Q: The target is an HPt domain-containing protein from an unclassified Brevundimonas.

Target sequence: MTDPIATLRSLFVERCRDDVRDIRRLRERSDMDGLCAIVHRLAGAAGSFGFPDISRAALIVDQHIRYDHEIPEADMERLLALLVELSTATASPPVKGPSTGIG

Starting minibinder: SEERERRREKLEEILRSSYEELKRKFRKENIDKDEEPDFDFEILLRLLEILDREGVSLEEIRKILYPLLIHMFRTYLEVIKEFKEERERRRN

The two are predicted to dock like this:
Amino acid sequence: MTDPIATLRSLFVERCRDDVRDIRRLRERSDMDGLCAIVHRLAGAAGSFGFPDISRAALIVDQHIRYDHEIPEADMERLLALLVELSTATASPPVKGPSTGIG
Amino acid sequence: SEERERRREKLEEILRSSYEELKRKFRKENIDKDEEPDFDFEILLRLLEILDREGVSLEEIRKILYPLLIHMFRTYLEVIKEFKEERERRRN
Repeated sequence: MTDPIATLRSLFVERCRDDVRDIRRLRERSDMDGLCAIVHRLAGAAGSFGFPDISRAALIVDQHIRYDHEIPEADMERLLALLVELSTATASPPVKGPSTGIG
Repeated sequence: SEERERRREKLEEILRSSYEELKRKFRKENIDKDEEPDFDFEILLRLLEILDREGVSLEEIRKILYPLLIHMFRTYLEVIKEFKEERERRRN
């Protein structure tokens, strides 16, 4: 029996590992658009998957991007710390699910 | 395969139509267009694909999806409300 909420949480946790890697890479490249896309998605989705602290931290960064056109270093580091904590504290053996969409 | 691709497209259609219907209902509760949530359709679609592969019918998938999306909208509105209240507190 598949529990949809548990499945979503598991998929989100798996995605957080990718998000940490992607955010670090995008910061090195100063790719503001790429960072905005990830942060906006986290702000909208994380709370619903059971991670309101991540959603709130992402929302702060998202709003600064929108209104100030800058990313405060402290707020981004806070978001990253939460993502790292989640992806390492609740890690299950990784499943290579994302590649199934290509066949 | 064409059948797998058609199946994925059907699941995606179910997801988008359910989301748009619920968005219209929640818009009456004053969600600003500029604050529209991104609910991570990629993960939601992966959930639907998992259910589909387990043999859950498309009708049952809709019955699972609908209350899930209602939960996501309500949670998003609560997060936004708390954020706006925190901002108001700092201004005062």

A: Every structure, and every gain, loss or tie in binding described here, is computed rather than measured.

Q: Is the mutant with D40I, I43T and R90Y a downgrade from the starting design, our reference?

A: Yes, a predicted downgrade. The binder's loop residue Asp40 loses its salt bridges to the target's Arg15 and Arg41, and the isoleucine lies against Ala45 and Phe49 instead. Thr43 keeps the target's Leu11 and Phe49 but loses Phe12 and Arg15, while Tyr90 only grazes His64. The lost charge pairing is a plausible cause, though no replacement is isolated.

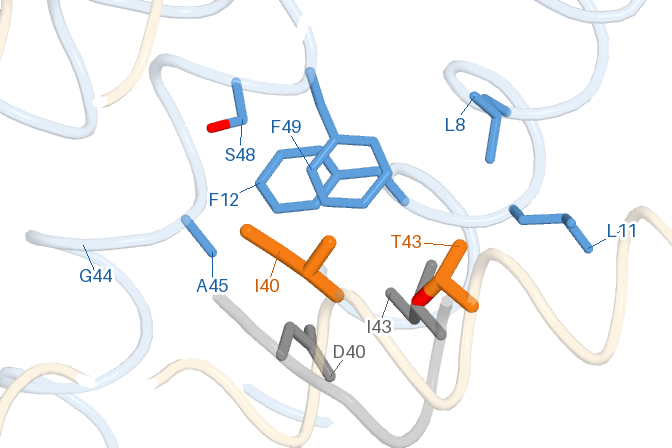
I43T and D40I near the target's Leu11, Phe12, Ala45 and Phe49, with old side chains gray, new ones orange and target residues blue. Dashes in these pictures mark polar contacts in a single prediction; a bond that most other predictions lack is treated as absent in the text.

Q: Does D34W with D38Y gain or lose affinity?

A: It loses predicted affinity. In the binder's loop, Trp34 gives up a backbone hydrogen bond to the target's Arg66, and Tyr38 rests on His40 where Asp38 rested on Arg41. Removing acids near target arginines may weaken electrostatic attraction.

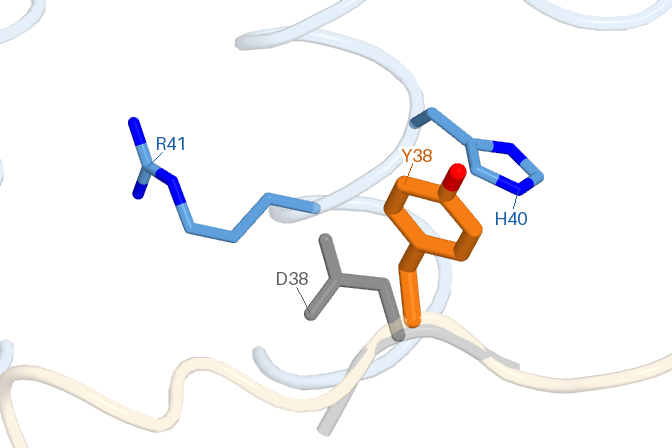
D38Y beside the target's His40 and Arg41.

Q: Only better binders are worth keeping. Does E54L with V79Q qualify?

A: It doesn't; predicted binding is flat. Leu54, on the binder's second helix, cannot make the glutamate's hydrogen bond to the target's Thr2. Gln79, on the third helix, gains one to Ser55, which valine only brushed. The changes may cancel, or both may matter little.

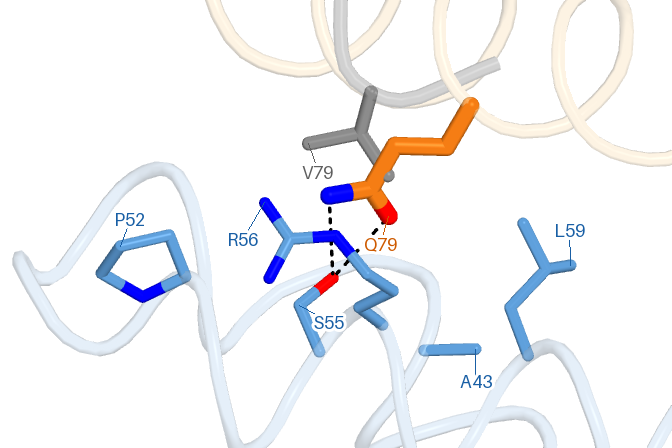
V79Q near the target's Pro52, Ser55, Arg56 and Leu59.

Q: Up, down or flat: how do E42D, L51E and T75V together affect binding?

A: Down, in the prediction, and the binder shifts position. The shorter Asp42 loses the salt bridge to the target's Arg15, Glu51 leaves Thr2, and Val75 slips off Gly47 and Ser48. The binder's Leu68 and Met72 also lose hydrophobic contacts, so the cost is hard to place.

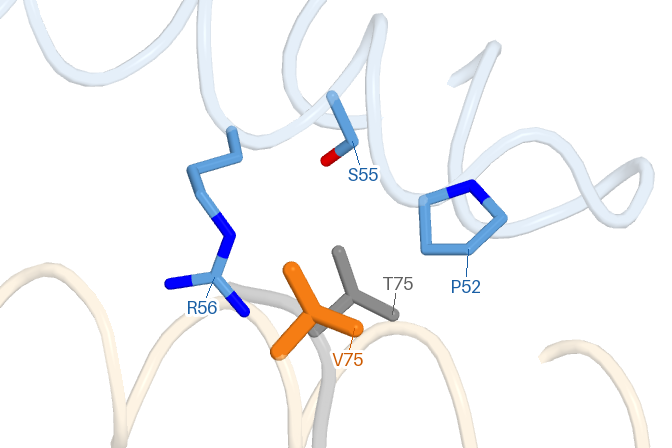
T75V near the target's Pro52, Ser55 and Arg56, with the old binder laid onto the new pose.

Q: Do R46N, L51I and L68I make the binder stick better?

A: No, predicted binding stays roughly where it was. Asn46 loses the arginine's salt bridge to the target's Glu14, and Ile51 loses Thr2, suggesting that neither contact is essential. Ile68, on the binder's third helix, stays hydrophobic and trades the target's Leu8 for Pro4.

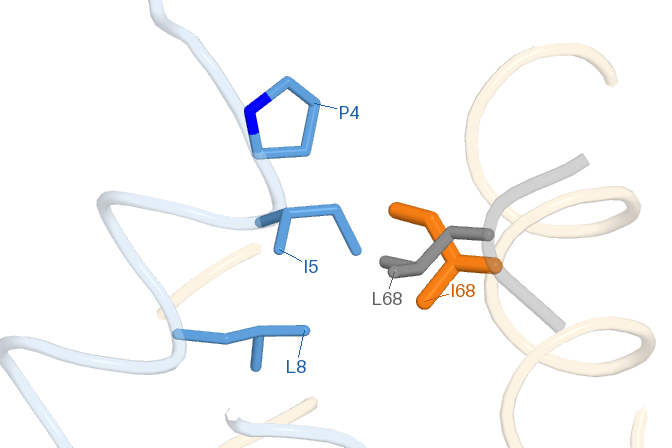
L68I beside the target's Pro4, Ile5 and Leu8.

Q: Should L47S with I64F be considered a downgrade?

A: Yes, it is predicted to be one. Leu47, on the binder's second helix, covers the target's Pro4, Thr7 and Leu8, whereas the small, polar serine reaches only Leu8. Phe64 extends from Pro4 to Ile5 and Leu8, but the binder's Leu44 loses Leu8. The ring apparently does not make up for the missing leucine.

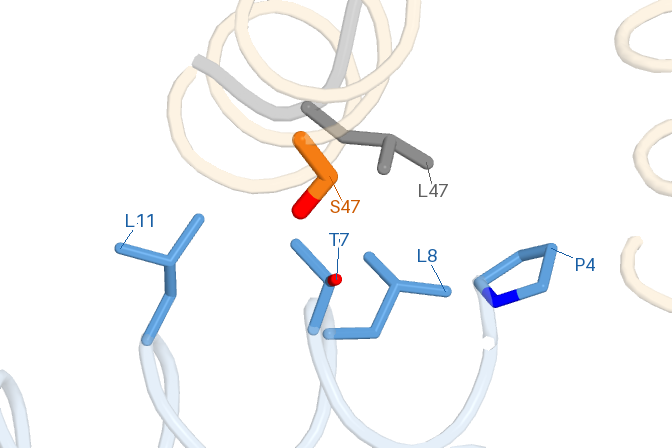
L47S facing the target's Pro4, Thr7, Leu8 and Leu11.

Q: Does D40Q with H71F gain or lose affinity?

A: It loses a great deal of predicted affinity, and the binder can no longer be placed reliably. Neutral glutamine cannot reproduce Asp40's salt bridges to the target's Arg15 and Arg41. A phenylalanine side chain cannot make His71's hydrogen bond to the backbone of the target's Ser48. Either could contribute.

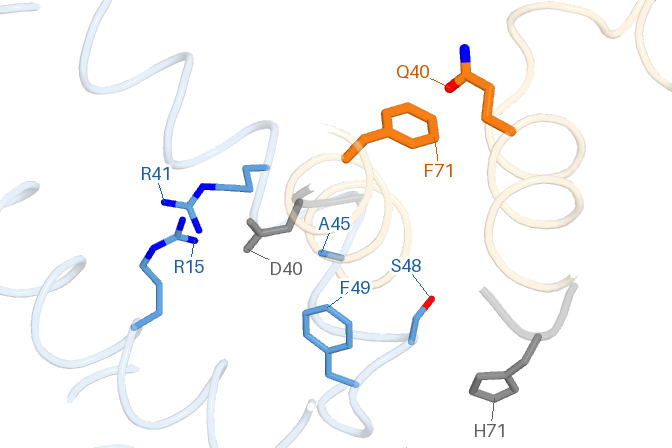
D40Q and H71F near the target's Arg15, Arg41, Ser48 and Phe49, laid onto the earlier design's pose.

Q: Does the mutant with I43T, E86A and R90Y qualify as an improvement?

A: It qualifies; predicted binding goes up, and it becomes the reference. Thr43, on the binder's second helix, keeps only the target's Leu11, while positions 86 and 90 make no lasting contact before or after. The binder's Asp40 and Glu42 now nestle against Arg15, perhaps using room left by the isoleucine, though the credit cannot be assigned. I43T and R90Y also appeared in the first mutant, which points to D40I as the likely problem there.

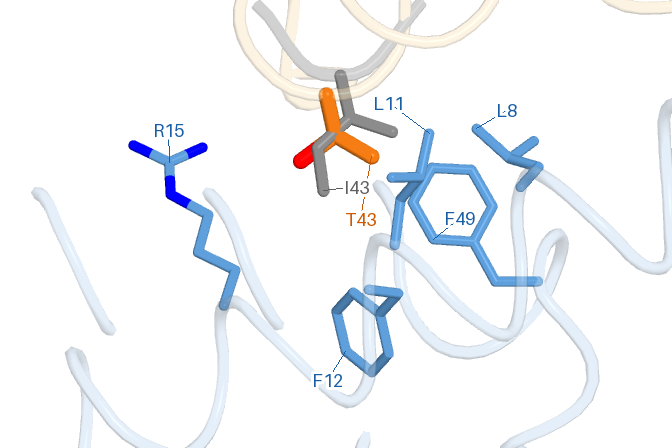
I43T among the target's Leu8, Leu11, Phe12, Arg15 and Phe49.

Q: Up, down or flat for R46E with T75K?

A: Flat, as modelled. Glu46 still lies on the target's Leu11 but loses the salt bridge to Glu14, which again looks dispensable. Lys75 keeps the target's Ser48 and lets go of Gly47, so a long, flexible side chain seems tolerated here.

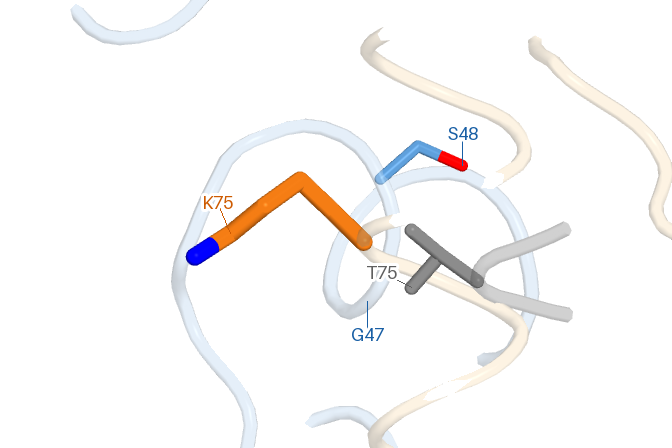
T75K beside the target's Gly47 and Ser48.

Q: Do E42D, L44F and V56K help the binder stick?

A: No, they make predicted binding worse. Asp42 keeps the salt bridge to the target's Arg15 but lacks the glutamate's close packing, and Lys56 loses a faint contact with Met1. Phe44 adds the target's Phe49 to Leu8, while the binder's Met72 loses Ala45 and Phe49. The larger ring may crowd the methionine out.

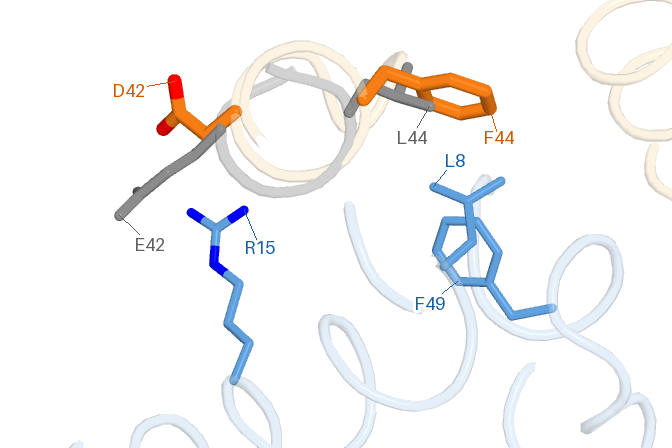
L44F and E42D with the target's Leu8, Arg15 and Phe49.

Q: Is the combination of R46H, H71Y and F83L a downgrade?

A: Yes, according to the prediction. His46 keeps the target's Leu11 without the Glu14 salt bridge, a loss tolerated earlier. Tyr71 only skims Ser48, where histidine sat snugly, and Leu83 holds Leu59 but misses Ile60 and Gln63. Looser packing along the binder's third helix may be responsible.

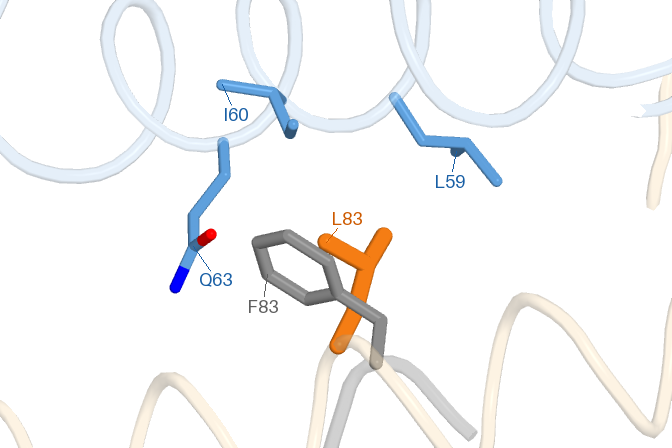
F83L facing the target's Leu59, Ile60 and Gln63.

Q: Is affinity gained or lost with F39H, L68Q and V79S?

A: Predicted affinity falls sharply, with no dependable binding arrangement. In the reference, the binder's Leu68 sits on the target's Leu8, Phe39 brushes Gly44, Ala45 and Phe49, and Val79 brushes Ser55 and Leu59. Making them all more polar could weaken the hydrophobic interface or the binder's own fold.

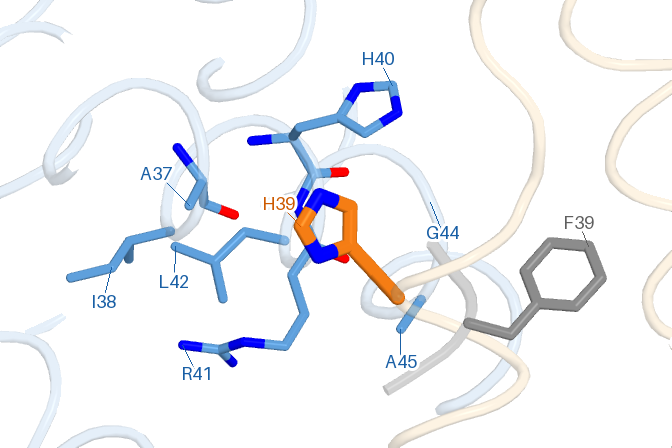
F39H near the target's His40, Arg41, Gly44 and Ala45, laid onto the earlier design's pose.

Q: Does E35D with F83M earn a place as a better binder?

A: It doesn't; computed binding is level. In the binder's loop, Asp35 forms a salt bridge with the target's Arg66, where Glu35 hydrogen-bonded to Gln63 but lay near the like-charged Asp62. Met83 keeps the target's Leu59 and Gln63 and loses Ile60, so an aromatic ring seems unnecessary there.

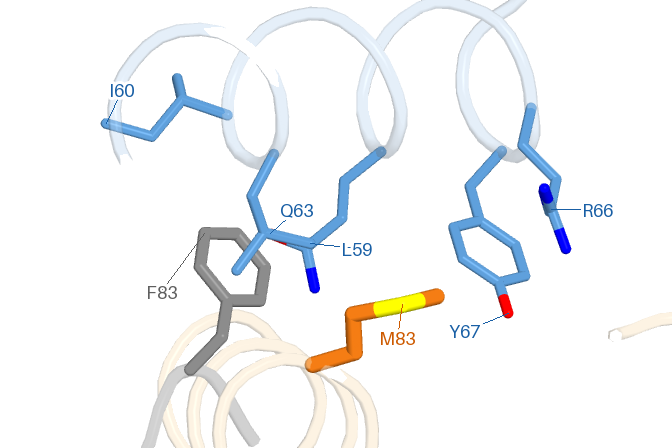
F83M near the target's Leu59, Ile60, Gln63 and Arg66.

Q: Up, down or flat with T43L, L58P and T75I?

A: Predicted binding goes down. Leu43 reaches beyond the target's Leu11 to Phe12, Arg15 and Phe49, but the binder's Asp40 and Glu42 stop nestling against Arg15. Ile75 keeps the threonine's contacts. Pro58 makes none, yet proline could disturb the binder's third helix, so the leucine is not the only suspect.

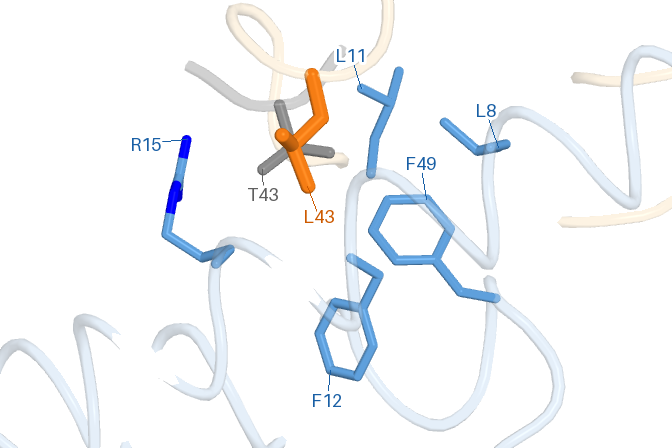
T43L among the target's Leu8, Leu11, Phe12, Arg15 and Phe49.

Q: Does the binder hold on better with E42I, T43I and E82Q?

A: No, it is predicted to bind worse. Ile42 cannot form a salt bridge with the target's Arg15. Ile43 regains its original contacts, while the binder's Asp40 again loses packing against Arg15. Gln82 adds a hydrogen bond to the target's Arg56, apparently too little to offset the weaker hold on Arg15.

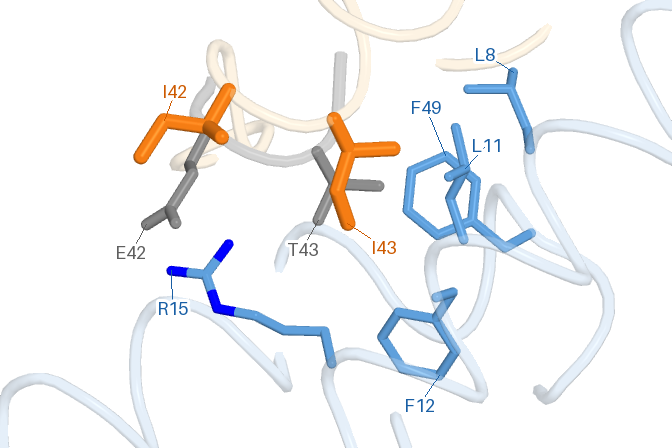
T43I and E42I near the target's Leu11, Phe12, Arg15 and Phe49.

Q: Would D40I with R87Q be a step down from the reference?

A: Yes, a predicted step down, with the binder repositioned. Ile40 touches the target's Ala45 in place of the salt bridges to Arg15 and Arg41, and nearby loop contacts disappear. Position 87 only grazes the target with either side chain, so the missing aspartate is the likelier cause.

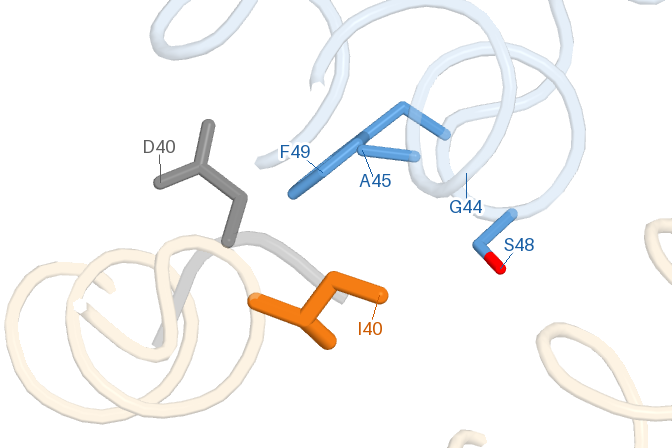
D40I near the target's Gly44, Ala45, Ser48 and Phe49, with the old binder laid onto the new pose.

Q: Does F39Q with V56I gain or lose affinity?

A: It loses heavily in the prediction, and no trustworthy complex emerges. The binder's Phe39 only brushes the target's Gly44, Ala45 and Phe49, and Val56 only Met1, so these contacts don't explain the size of the drop. Since V56I is conservative and F39H accompanied a similar collapse, Phe39 may support the loop that carries Asp40.

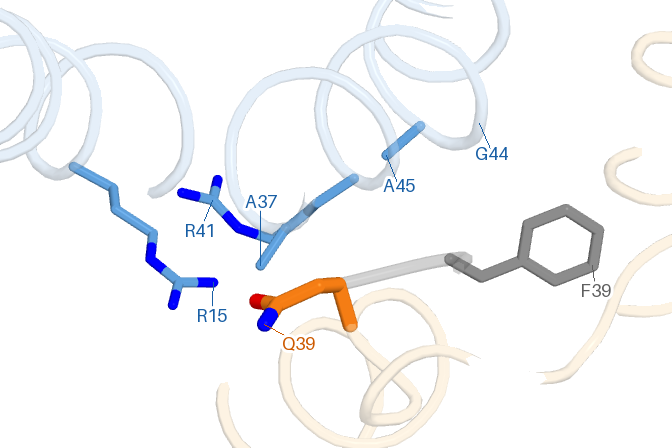
F39Q near the target's Arg15, Arg41, Gly44 and Ala45, laid onto the earlier design's pose.

Q: Does L22W with F83M make the cut?

A: It does; predicted binding rises, and this becomes the reference. Met83 keeps the target's Leu59 and exchanges Ile60 and Gln63 for Arg56. The binder's Asp38 gains a backbone-to-backbone hydrogen bond with the target's Ala45, and Thr43 reaches Phe49. Position 22, on the binder's first helix, has no steady target contact before or after. F83M gave no gain alongside E35D, so Trp22 may help indirectly, but neither replacement is tested alone.

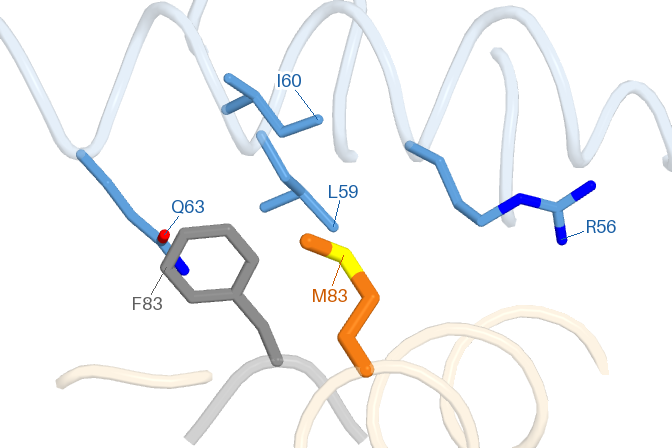
F83M facing the target's Arg56, Leu59, Ile60 and Gln63.

Q: Up, down or flat for L68N, T75L and E82Q?

A: Far down in the prediction, with no reliable placement on the target. In the reference, the binder's Leu68 covers the target's Ile5 and Leu8, Thr75 rests on Ser48, and Glu82 forms a salt bridge with Arg56. All could matter, but both polar replacements at 68 accompany collapses while isoleucine was tolerated, suggesting a need for hydrophobicity there.

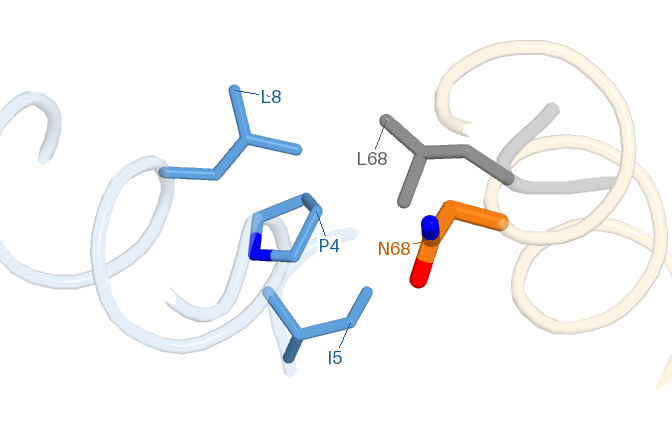
L68N near the target's Pro4, Ile5 and Leu8, laid onto the earlier design's pose.

Q: Which design comes out best overall?

A: The one carrying L22W, I43T, F83M, E86A and R90Y. It is predicted to bind better than the starting design, with a confidently modelled interface.

Final sequence: SEERERRREKLEEILRSSYEEWKRKFRKENIDKDEEPDFDFETLLRLLEILDREGVSLEEIRKILYPLLIHMFRTYLEVIKEMKEARERYRN

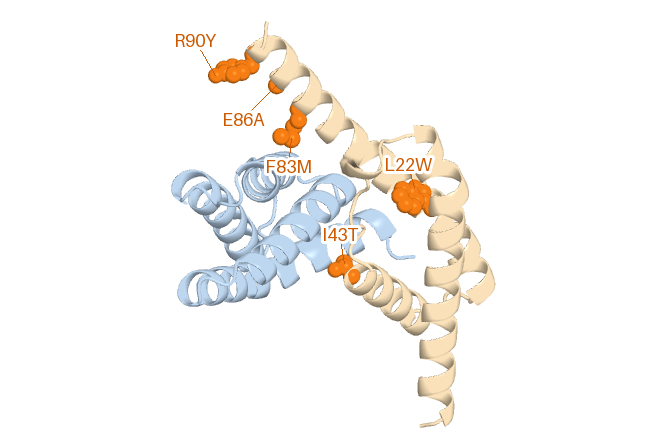
The whole final complex, with the target pale blue, the binder pale orange and side chains that differ from the start as orange spheres.

Q: What does this target want from a binder?

A: The predictions favor acids facing its Arg15 and Arg41: aspartate at binder position 40 and glutamate at 42, with phenylalanine kept at 39. They favor threonine at 43, where larger hydrophobic residues touch more of the target but seem to crowd those acids.

They also favor hydrophobic cover for the target's Pro4, Ile5, Leu8 and Phe49, supplied by the binder's Leu44, Leu47, Ile64, Leu68 and Met72. Methionine or phenylalanine at binder position 83 suits the target's Leu59. The binder's polar contacts at 46 and 54 look more negotiable.

Since the replacements came in groups, the warnings are inferences: avoid neutralizing 40, shortening or neutralizing 42, putting polar residues at 39, 47 or 68, and adding aromatic bulk just to touch more of the target.